# Mutations of an antibody Fv against a peptidyl-prolyl isomerase

A loop-borne phenylalanine, set between a glutamine and a glycine, marks this site on a eukaryotic peptidyl-prolyl cis-trans isomerase. All structures and binding outcomes here are computed, not measured.

Target sequence: MFGPTATASHVLVKDRARAEALKAEIEADVAGGAPLRAKFARVAEQHSTCPSAKKGGELGAFKPGQMVKEFDAVVFSGEIGAVLGPVDTQFGSHLILVTDREEAKK

Starting Fv: VH: EVQLLESGGGLVQPGGSLRLSCAASGFTVSDSSMSWVRQAPGKGLEWVSAIFHGLPPPYYADSVKGRFTISRDNSKNTLYLQMNSLRDEDTAVYYCAKIEVRDPHSWFDDWGQGTLVTVSS VL: DIQMTQSPSSLSASVGDRVTITCQASQDIGDDLNWYQQRPGKAPKLLIFEASKLQTGVPSRFSGSGSGTDFTFTISSLQPEDIATYYCQQDWSLLFTFGQGTKLEIK

Predicted complex (target, then binder):
Amino acid sequence: MFGPTATASHVLVKDRARAEALKAEIEADVAGGAPLRAKFARVAEQHSTCPSAKKGGELGAFKPGQMVKEFDAVVFSGEIGAVLGPVDTQFGSHLILVTDREEAKK
Amino acid sequence: EVQLLESGGGLVQPGGSLRLSCAASGFTVSDSSMSWVRQAPGKGLEWVSAIFHGLPPPYYADSVKGRFTISRDNSKNTLYLQMNSLRDEDTAVYYCAKIEVRDPHSWFDDWGQGTLVTVSS
Amino acid sequence: DIQMTQSPSSLSASVGDRVTITCQASQDIGDDLNWYQQRPGKAPKLLIFEASKLQTGVPSRFSGSGSGTDFTFTISSLQPEDIATYYCQQDWSLLFTFGQGTKLEIK
């Protein structure tokens, strides 16, 4: 492991308004007691346009610079266990859930 | 001008391996989304695999998942397809294609000429 | 996966004829549909994107229409060089799929 890594999932949809609606749905359900990771995964399976939808939106682990800049910044500085975004990219609008972040050794 | 040139096809026995190459010019492979698409003789187009710029990991059609690996070498501006555990149904012309991704639409914008892989015992 | 079904699988038409090909998606894909031409022995070539927009350099006799699940590709006046197989492809999902193709021949 040469540098920091992060593990994240995402929901990719065609436009920002759709992403904002899904974020609100997830946050409301979680406030009502739904487990965050399970709800996020279900939303990804049902609505995400990315092939990761089949795995509940899981992208796996990656290093800085592997994602587009806007996505990358959110993943490496955002709160673990929160629904982050929407983040707009050339692929559409993303909701992001960081599940783990491992710092580089000094 | 964008150009894509596939190579590495040939005759292989079932269970064998091949690595296809796609040399690119007119654009930078590492800054682009790239795909392999195949066509069995007399049949239609079948998407095989893609790398999406800025959105890892790579993705694969179910028919090749676990056997094929898409990759690239930025220093050579080249896309690869490592094909292992080849089967008769993998016999096809393999095309390299550049994916144009534009807000949020996608299509196969530029194609190579294809390289033939024949899997035969 | 999103299945794309083209009709017909093949057809014969005369030069000057209006030719219509259809493509049906297994779910609503909005306008996320592209059409390709593949001439014999050649790589495919994009003709139409976003269901109805012509790619640069494509003759105006080619057109596309539709949204949701049902799409139509039309050649208004068939030319000899239009002998090809035509494919639809959805890009709603990044797990791309093609229709099975429509082979067009001259009578």

Numbering is sequential along each chain. Antibody residues carry VH or VL, and unprefixed residues belong to the target. Initially, CDR-H2 and CDR-H3 meet around Phe91, while the VL loops face Lys14, Thr49 and Pro51. Each variant is made from, and compared with, the best design so far.

## VH G54W, VH P57V and VL L95M

VH Gly54 hydrogen-bonds to Val68, backbone to backbone, VH Pro57 rests on Leu59, and VL Leu95 on Pro51. With these mutations, predicted affinity worsens sharply, and the starting design is retained. No reliable pose emerges. Tryptophan may not fit where glycine lets the backbones meet, but the mutations cannot be separated.

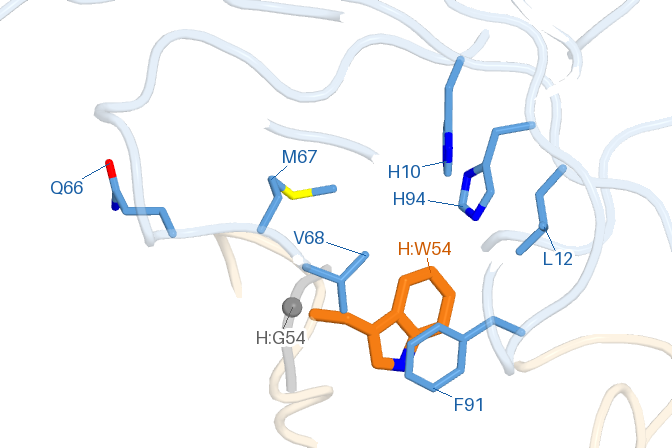
VH G54W near Met67, Val68 and Phe91, with the old side chain gray, the new one orange and target residues blue. Throughout, dashed lines are the polar contacts of just the one model drawn; a bond that most other predictions lack is treated as absent in the text.

## VH F52P, VH L55K and VL S93F

VH Phe52 and VH Leu55 both lie against Phe91, and VL Ser93 grazes Thr49. The variant is expected to lose much affinity and is dropped. Its placement is uncertain, though losing an aromatic partner and introducing a charge plausibly spoil the nonpolar cover of Phe91.

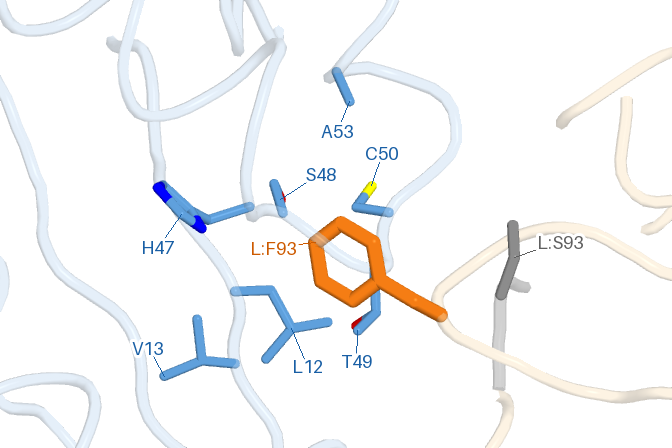
VL S93F near Ser48, Thr49 and Cys50, with the variant laid onto the earlier pose.

## VH T28S, VL D91G and VL W92Y

VH Thr28 has no lasting target contact. VL Asp91 and VL Trp92 make backbone-mediated hydrogen bonds with Lys14, and the tryptophan also leans on Lys14 and Thr49. The mutations leave the predicted hold tighter, and all are carried forward.

VL Tyr92 preserves the tryptophan's contacts, VL Gly91 only brushes Lys14, and VH Ser28 stays clear. Smaller residues may let CDR-L3 settle better, but the contacts do not explain the gain.

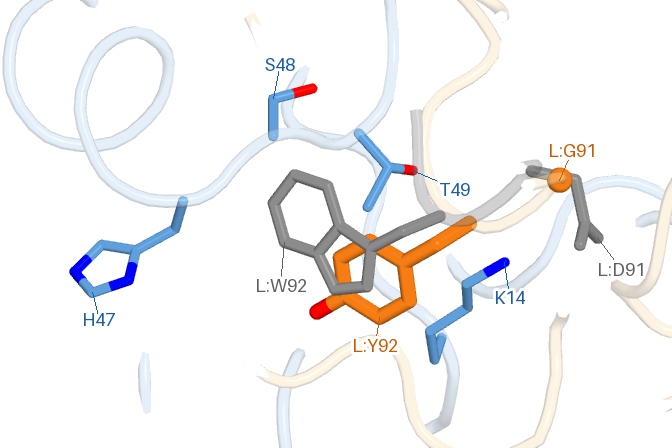
VL W92Y and VL D91G near Lys14 and Thr49.

## VH F52W and VL Y92W

VH Phe52 contacts Phe91, while VL Tyr92 engages Lys14 and Thr49. Enlarging both rings greatly weakens predicted binding, and neither mutation is kept. No dependable pose results. Since the starting design accommodates VL Trp92, crowding by VH Trp52 is the likelier cause.

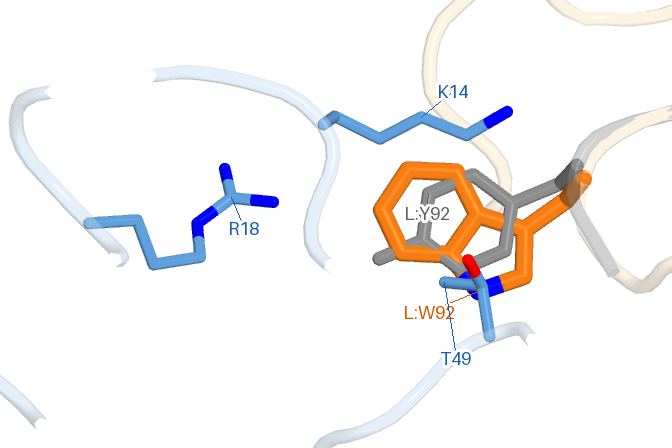
VL Y92W near Lys14, Arg18 and Thr49.

## VL G30D and VL S93T

VL Gly30 makes no consistent contact, and VL Ser93 only skims Thr49. The variant is predicted to be the stronger binder and becomes the best design so far.

VL Asp30 forms a salt bridge with the helical Arg18, which also gains a hydrogen bond from VL Tyr92. VL Thr93 sits against Thr49. Charge pairing and an added methyl group may both contribute.

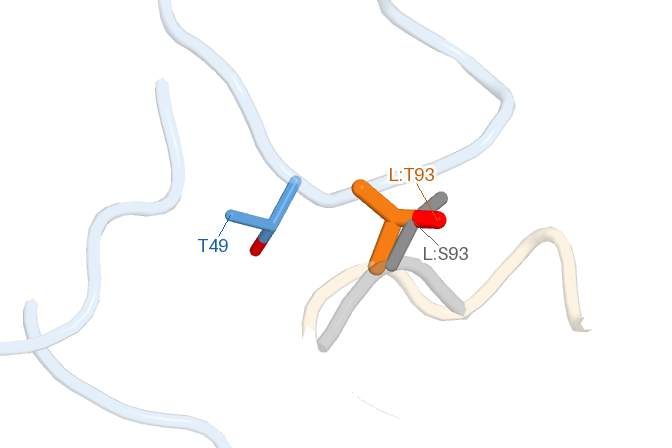
VL S93T beside Thr49.

## VL D32N and VL L94M

VL Asp32 forms a salt bridge with Lys14. VL Leu94 bonds to the Thr49 backbone and contacts Pro51. Modelled affinity worsens, so both mutations are set aside.

VL Asn32 scarcely reaches Lys14. VL Met94 keeps the leucine's contacts and adds Cys50 and Phe91, but VH Tyr59 loses Ser52. The lost charge pair or a neighbour displaced by the longer side chain could be responsible.

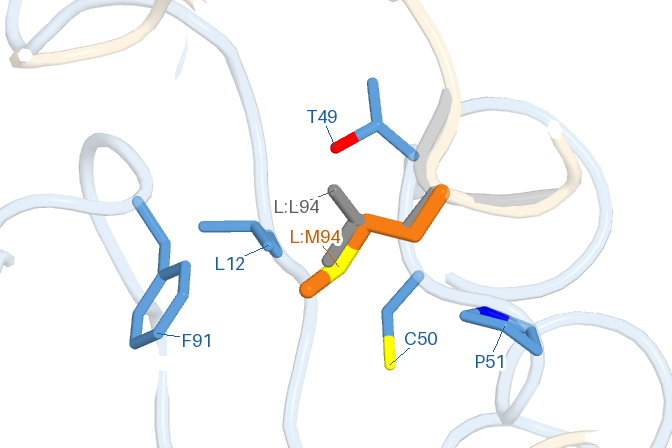
VL L94M among Thr49, Cys50, Pro51 and Phe91.

## VH Y59L and VH P104L

VH Tyr59 spans Cys50, Pro51 and Ser52. VH Pro104 lies against Lys14 and now also hydrogen-bonds to it through the backbone. The variant is expected to lose substantial affinity and is discarded.

VH Leu59 reaches only Pro51, and VH Leu104 keeps only the hydrogen bond. The backbone bond from VH Asp103 to Gln90 disappears, as do the Arg18 interactions, suggesting a shift across the interface.

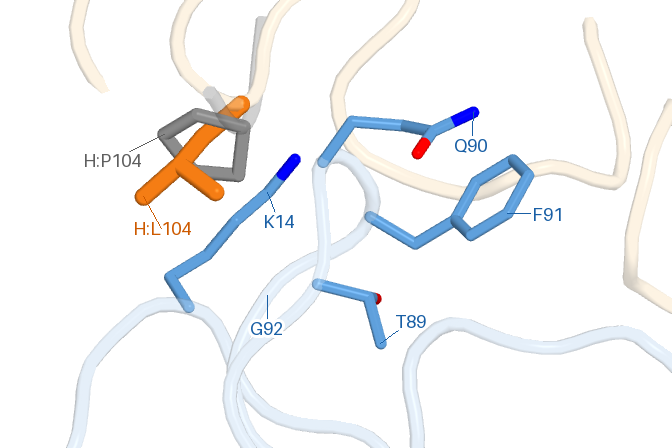
VH P104L near Lys14, Gln90 and Phe91.

## VH P56W and VL L94Y

VH Pro56 nestles against Gln66 and Met67, and VL Leu94 holds Thr49 and Pro51. The mutations leave the modelled hold far looser and are not adopted.

The Fv relocates: VL Tyr94 meets Pro35 and Ala38, VH Trp56 grazes Arg42, and the Gln90 backbone bond is lost. The original site probably lacks room for one or both rings.

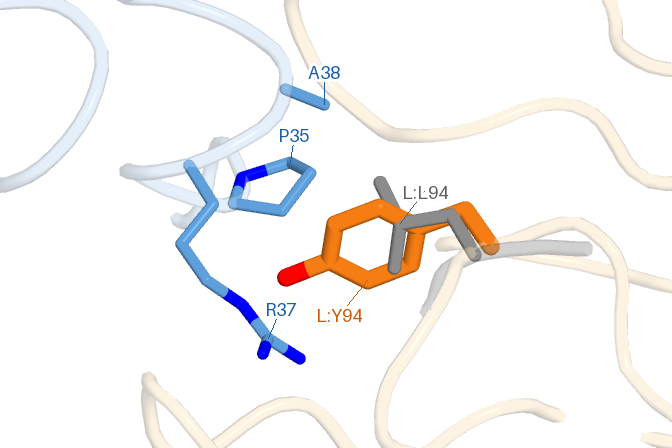
VL L94Y near Pro35, Arg37 and Ala38, with the old binder laid onto the new pose.

## VH L55I and VH P104Y

VH Leu55 contacts Phe91, and VH Pro104 contacts Lys14. The pair weakens predicted binding and is not retained.

VH Ile55 still meets Phe91. VH Tyr104 keeps Lys14, spreads over Gln90, Phe91 and Gly92, and takes over the Gln90 backbone bond from VH Asp103. However, the Arg18 interactions vanish, as they do in the VH Leu104 variant. Bulk here may push VL away from that helix.

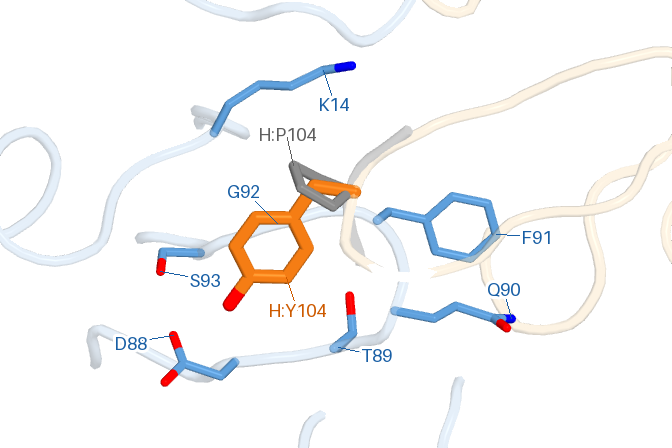
VH P104Y near Lys14, Gln90, Phe91 and Gly92.

## VH S33L, VL D30P and VL Y92L

VH Ser33 lightly touches Phe91. VL Asp30 and VL Tyr92 both engage Arg18, the tyrosine also holding Lys14 and Thr49. The variant is predicted to be a much weaker binder and is abandoned. Its pose is unresolved, but neither proline nor leucine offers a polar side chain to Arg18, which probably contributes.

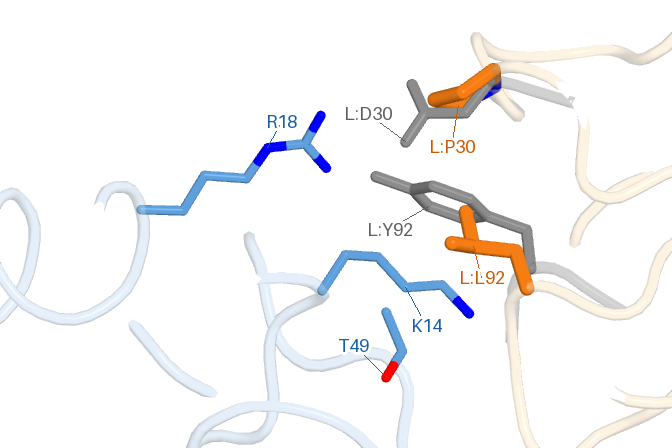
VL Y92L and VL D30P near Lys14, Arg18 and Thr49, with the variant laid onto the earlier pose.

## VH P56L and VH Y59M

VH Pro56 contacts Gln66 and Met67, and VH Tyr59 covers Cys50 through Ser52. Computed affinity worsens markedly, leaving the best design so far unchanged. No trustworthy pose is found. Flexible side chains may substitute poorly for a loop-stiffening proline and a broad, flat ring.

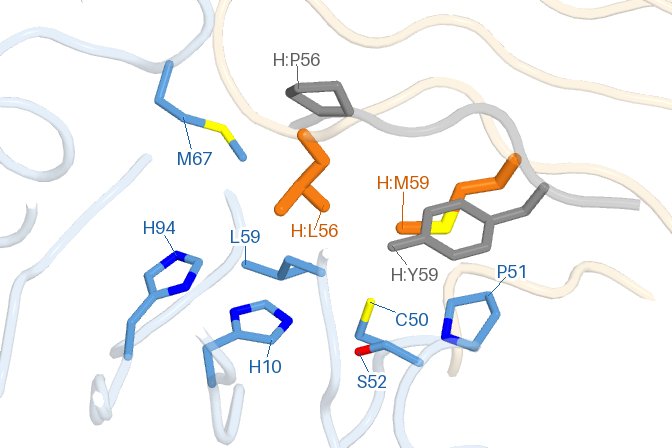
VH P56L and VH Y59M near Cys50, Pro51, Ser52 and Met67.

## VH G54L, VH D103E and VL D32W

VH Gly54 and VH Asp103 bond to the backbones of Val68 and Gln90, respectively, and VL Asp32 pairs with Lys14. The variant is expected to lose much of its affinity and is dropped.

These polar links all give way to packing: VH Leu54 against Met67 and Val68, VH Glu103 against Gln90, and VL Trp32 against Lys14. VH Pro104 loses its Lys14 hydrogen bond, and VL Tyr92 loses Arg18 and Thr49. Larger side chains seem to hold the backbones apart.

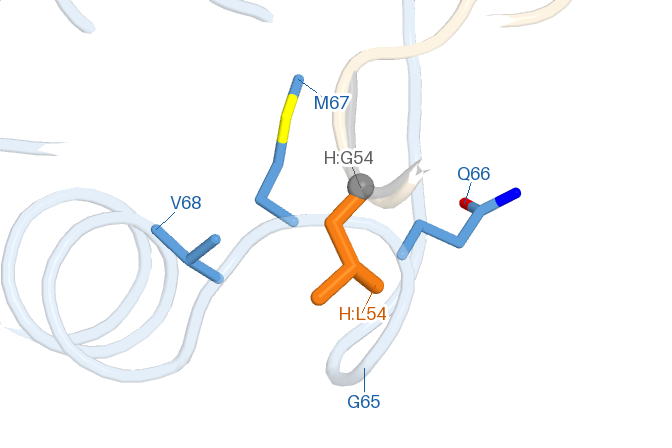
VH G54L near Gln66, Met67 and Val68.

## VH H53Y and VH R102Y

VH His53 skirts Val68, Gln90 and Phe91, and VH Arg102 skirts Gln90. The mutations leave the predicted hold about as it was and are not carried forward. Both tyrosines remain marginal, although VH Pro104 gains contact with Phe91. These positions appear peripheral.

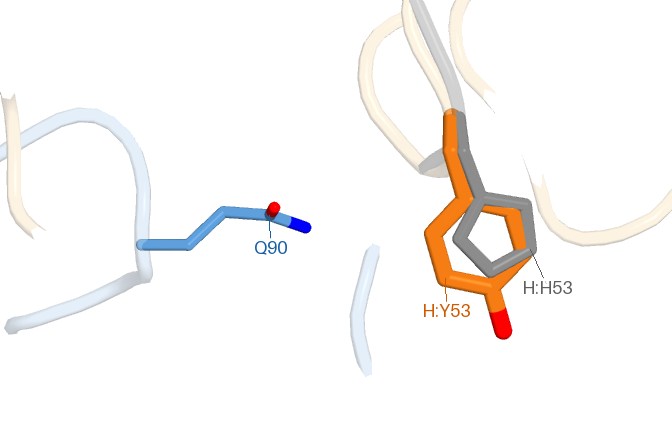
VH H53Y near Gln90.

## VH S33N and VH Y59H

VH Ser33 grazes Phe91, and VH Tyr59 lies across Cys50, Pro51 and Ser52. The pair weakens modelled binding and is set aside.

VH Asn33 only brushes Gln90 and Phe91, and VH His59 retains just Pro51. VH Pro104 gains Phe91 and Gly92, apparently without compensating. Like leucine, histidine seems too small to replace the tyrosine.

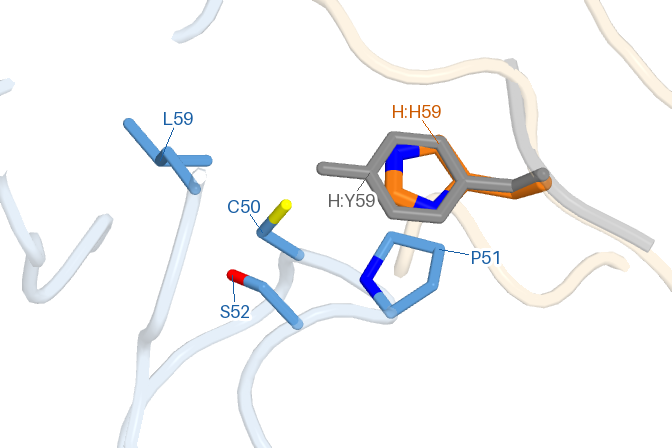
VH Y59H near Cys50, Pro51 and Ser52.

## VH L55P, VH V101L and VL L95Y

VH Leu55 contacts Phe91, VH Val101 contacts Gln90 and Phe91, and VL Leu95 contacts Pro51. The variant is predicted to be a far weaker binder and is discarded.

VH Pro55 reaches His10, Met67, Phe71, Phe91 and His94, VH Leu101 keeps the valine's partners, and VL Tyr95 adds Lys54. Yet VH Pro56 trades Gln66 and Met67 for Cys50 and Phe91, and VH Tyr59 loses Cys50. The added contacts probably come at the cost of a displaced CDR-H2.

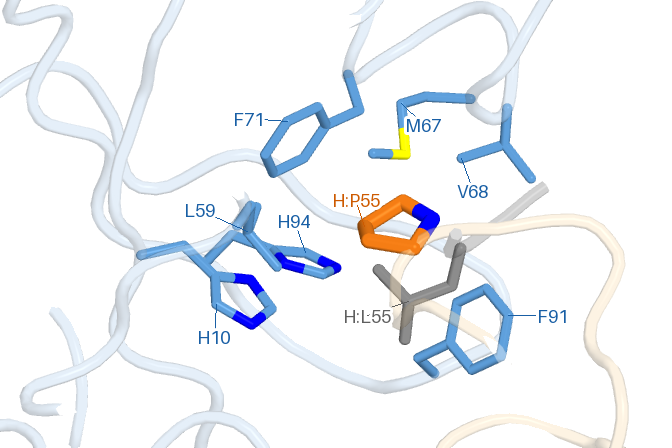
VH L55P among His10, Met67, Phe71, Phe91 and His94.

## VH P104A and VL D32N

VH Pro104 touches Lys14 and bonds to it through the backbone, while VL Asp32 supplies a salt bridge to the same lysine. Predicted affinity improves, and both mutations are kept.

VH Ala104 preserves the Lys14 contacts and takes over the Gln90 backbone bond from VH Asp103. Unlike proline, alanine has a backbone NH to donate, and it lacks the bulk of leucine or tyrosine. VL Asn32 again hardly meets Lys14, so that salt bridge appears dispensable here. This casts suspicion on VL L94M in the earlier pairing, although no mutation is tested alone.

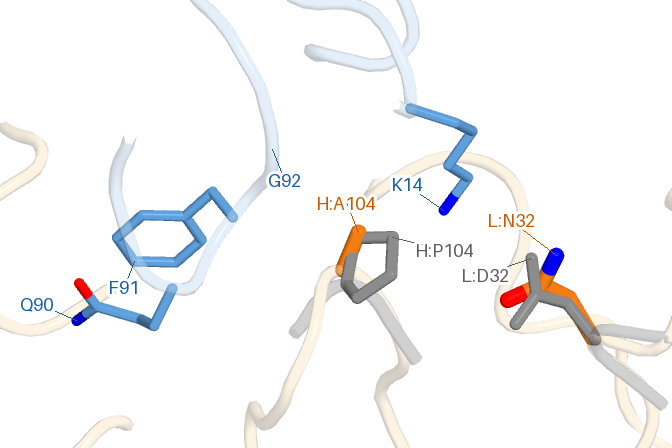
VH P104A and VL D32N near Lys14, Gln90, Phe91 and Gly92.

## The resulting design and the target's preferences

This variant is the best overall, with a confidently modelled interface and far stronger predicted binding than the start. It carries VH T28S and P104A, with VL G30D, D32N, D91G, W92Y and S93T.

Final Fv: VH: EVQLLESGGGLVQPGGSLRLSCAASGFSVSDSSMSWVRQAPGKGLEWVSAIFHGLPPPYYADSVKGRFTISRDNSKNTLYLQMNSLRDEDTAVYYCAKIEVRDAHSWFDDWGQGTLVTVSS VL: DIQMTQSPSSLSASVGDRVTITCQASQDIDDNLNWYQQRPGKAPKLLIFEASKLQTGVPSRFSGSGSGTDFTFTISSLQPEDIATYYCQQGYTLLFTFGQGTKLEIK

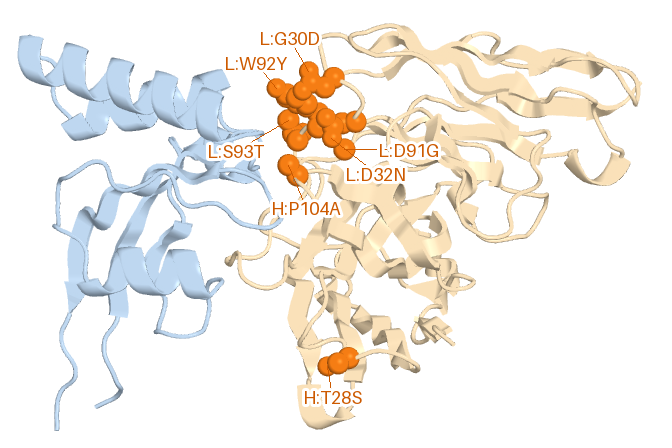
The final complex, with the target pale blue, the Fv pale orange and side chains differing from the start as orange spheres.

The predictions favor moderately sized nonpolar cover for Phe91, supplied by VH Phe52, VH Leu55, VH Val101 and VL Leu94. They favor glycine at VH 54 against the Val68 backbone, prolines at VH 56 and 57 against Gln66, Met67 and Leu59, and tyrosine at VH 59 across Cys50 through Ser52. Leucines at VL 94 and 95 cover Pro51.

On the polar side, they favor a small residue at VH 104 whose backbone links Lys14 and Gln90, aspartate at VL 30 and tyrosine at VL 92 for Arg18, and threonine at VL 93 against Thr49. Framework VH Asp62 and VL Asp1 pair with Lys54, although neither is varied.

Because mutations come in groups, these preferences are inferences. The predictions disfavor bulk at VH 52, 54, 56 and 104 or VL 94, a smaller residue at VH 59, and extra packing gained at the expense of backbone hydrogen bonds or the Arg18 interactions.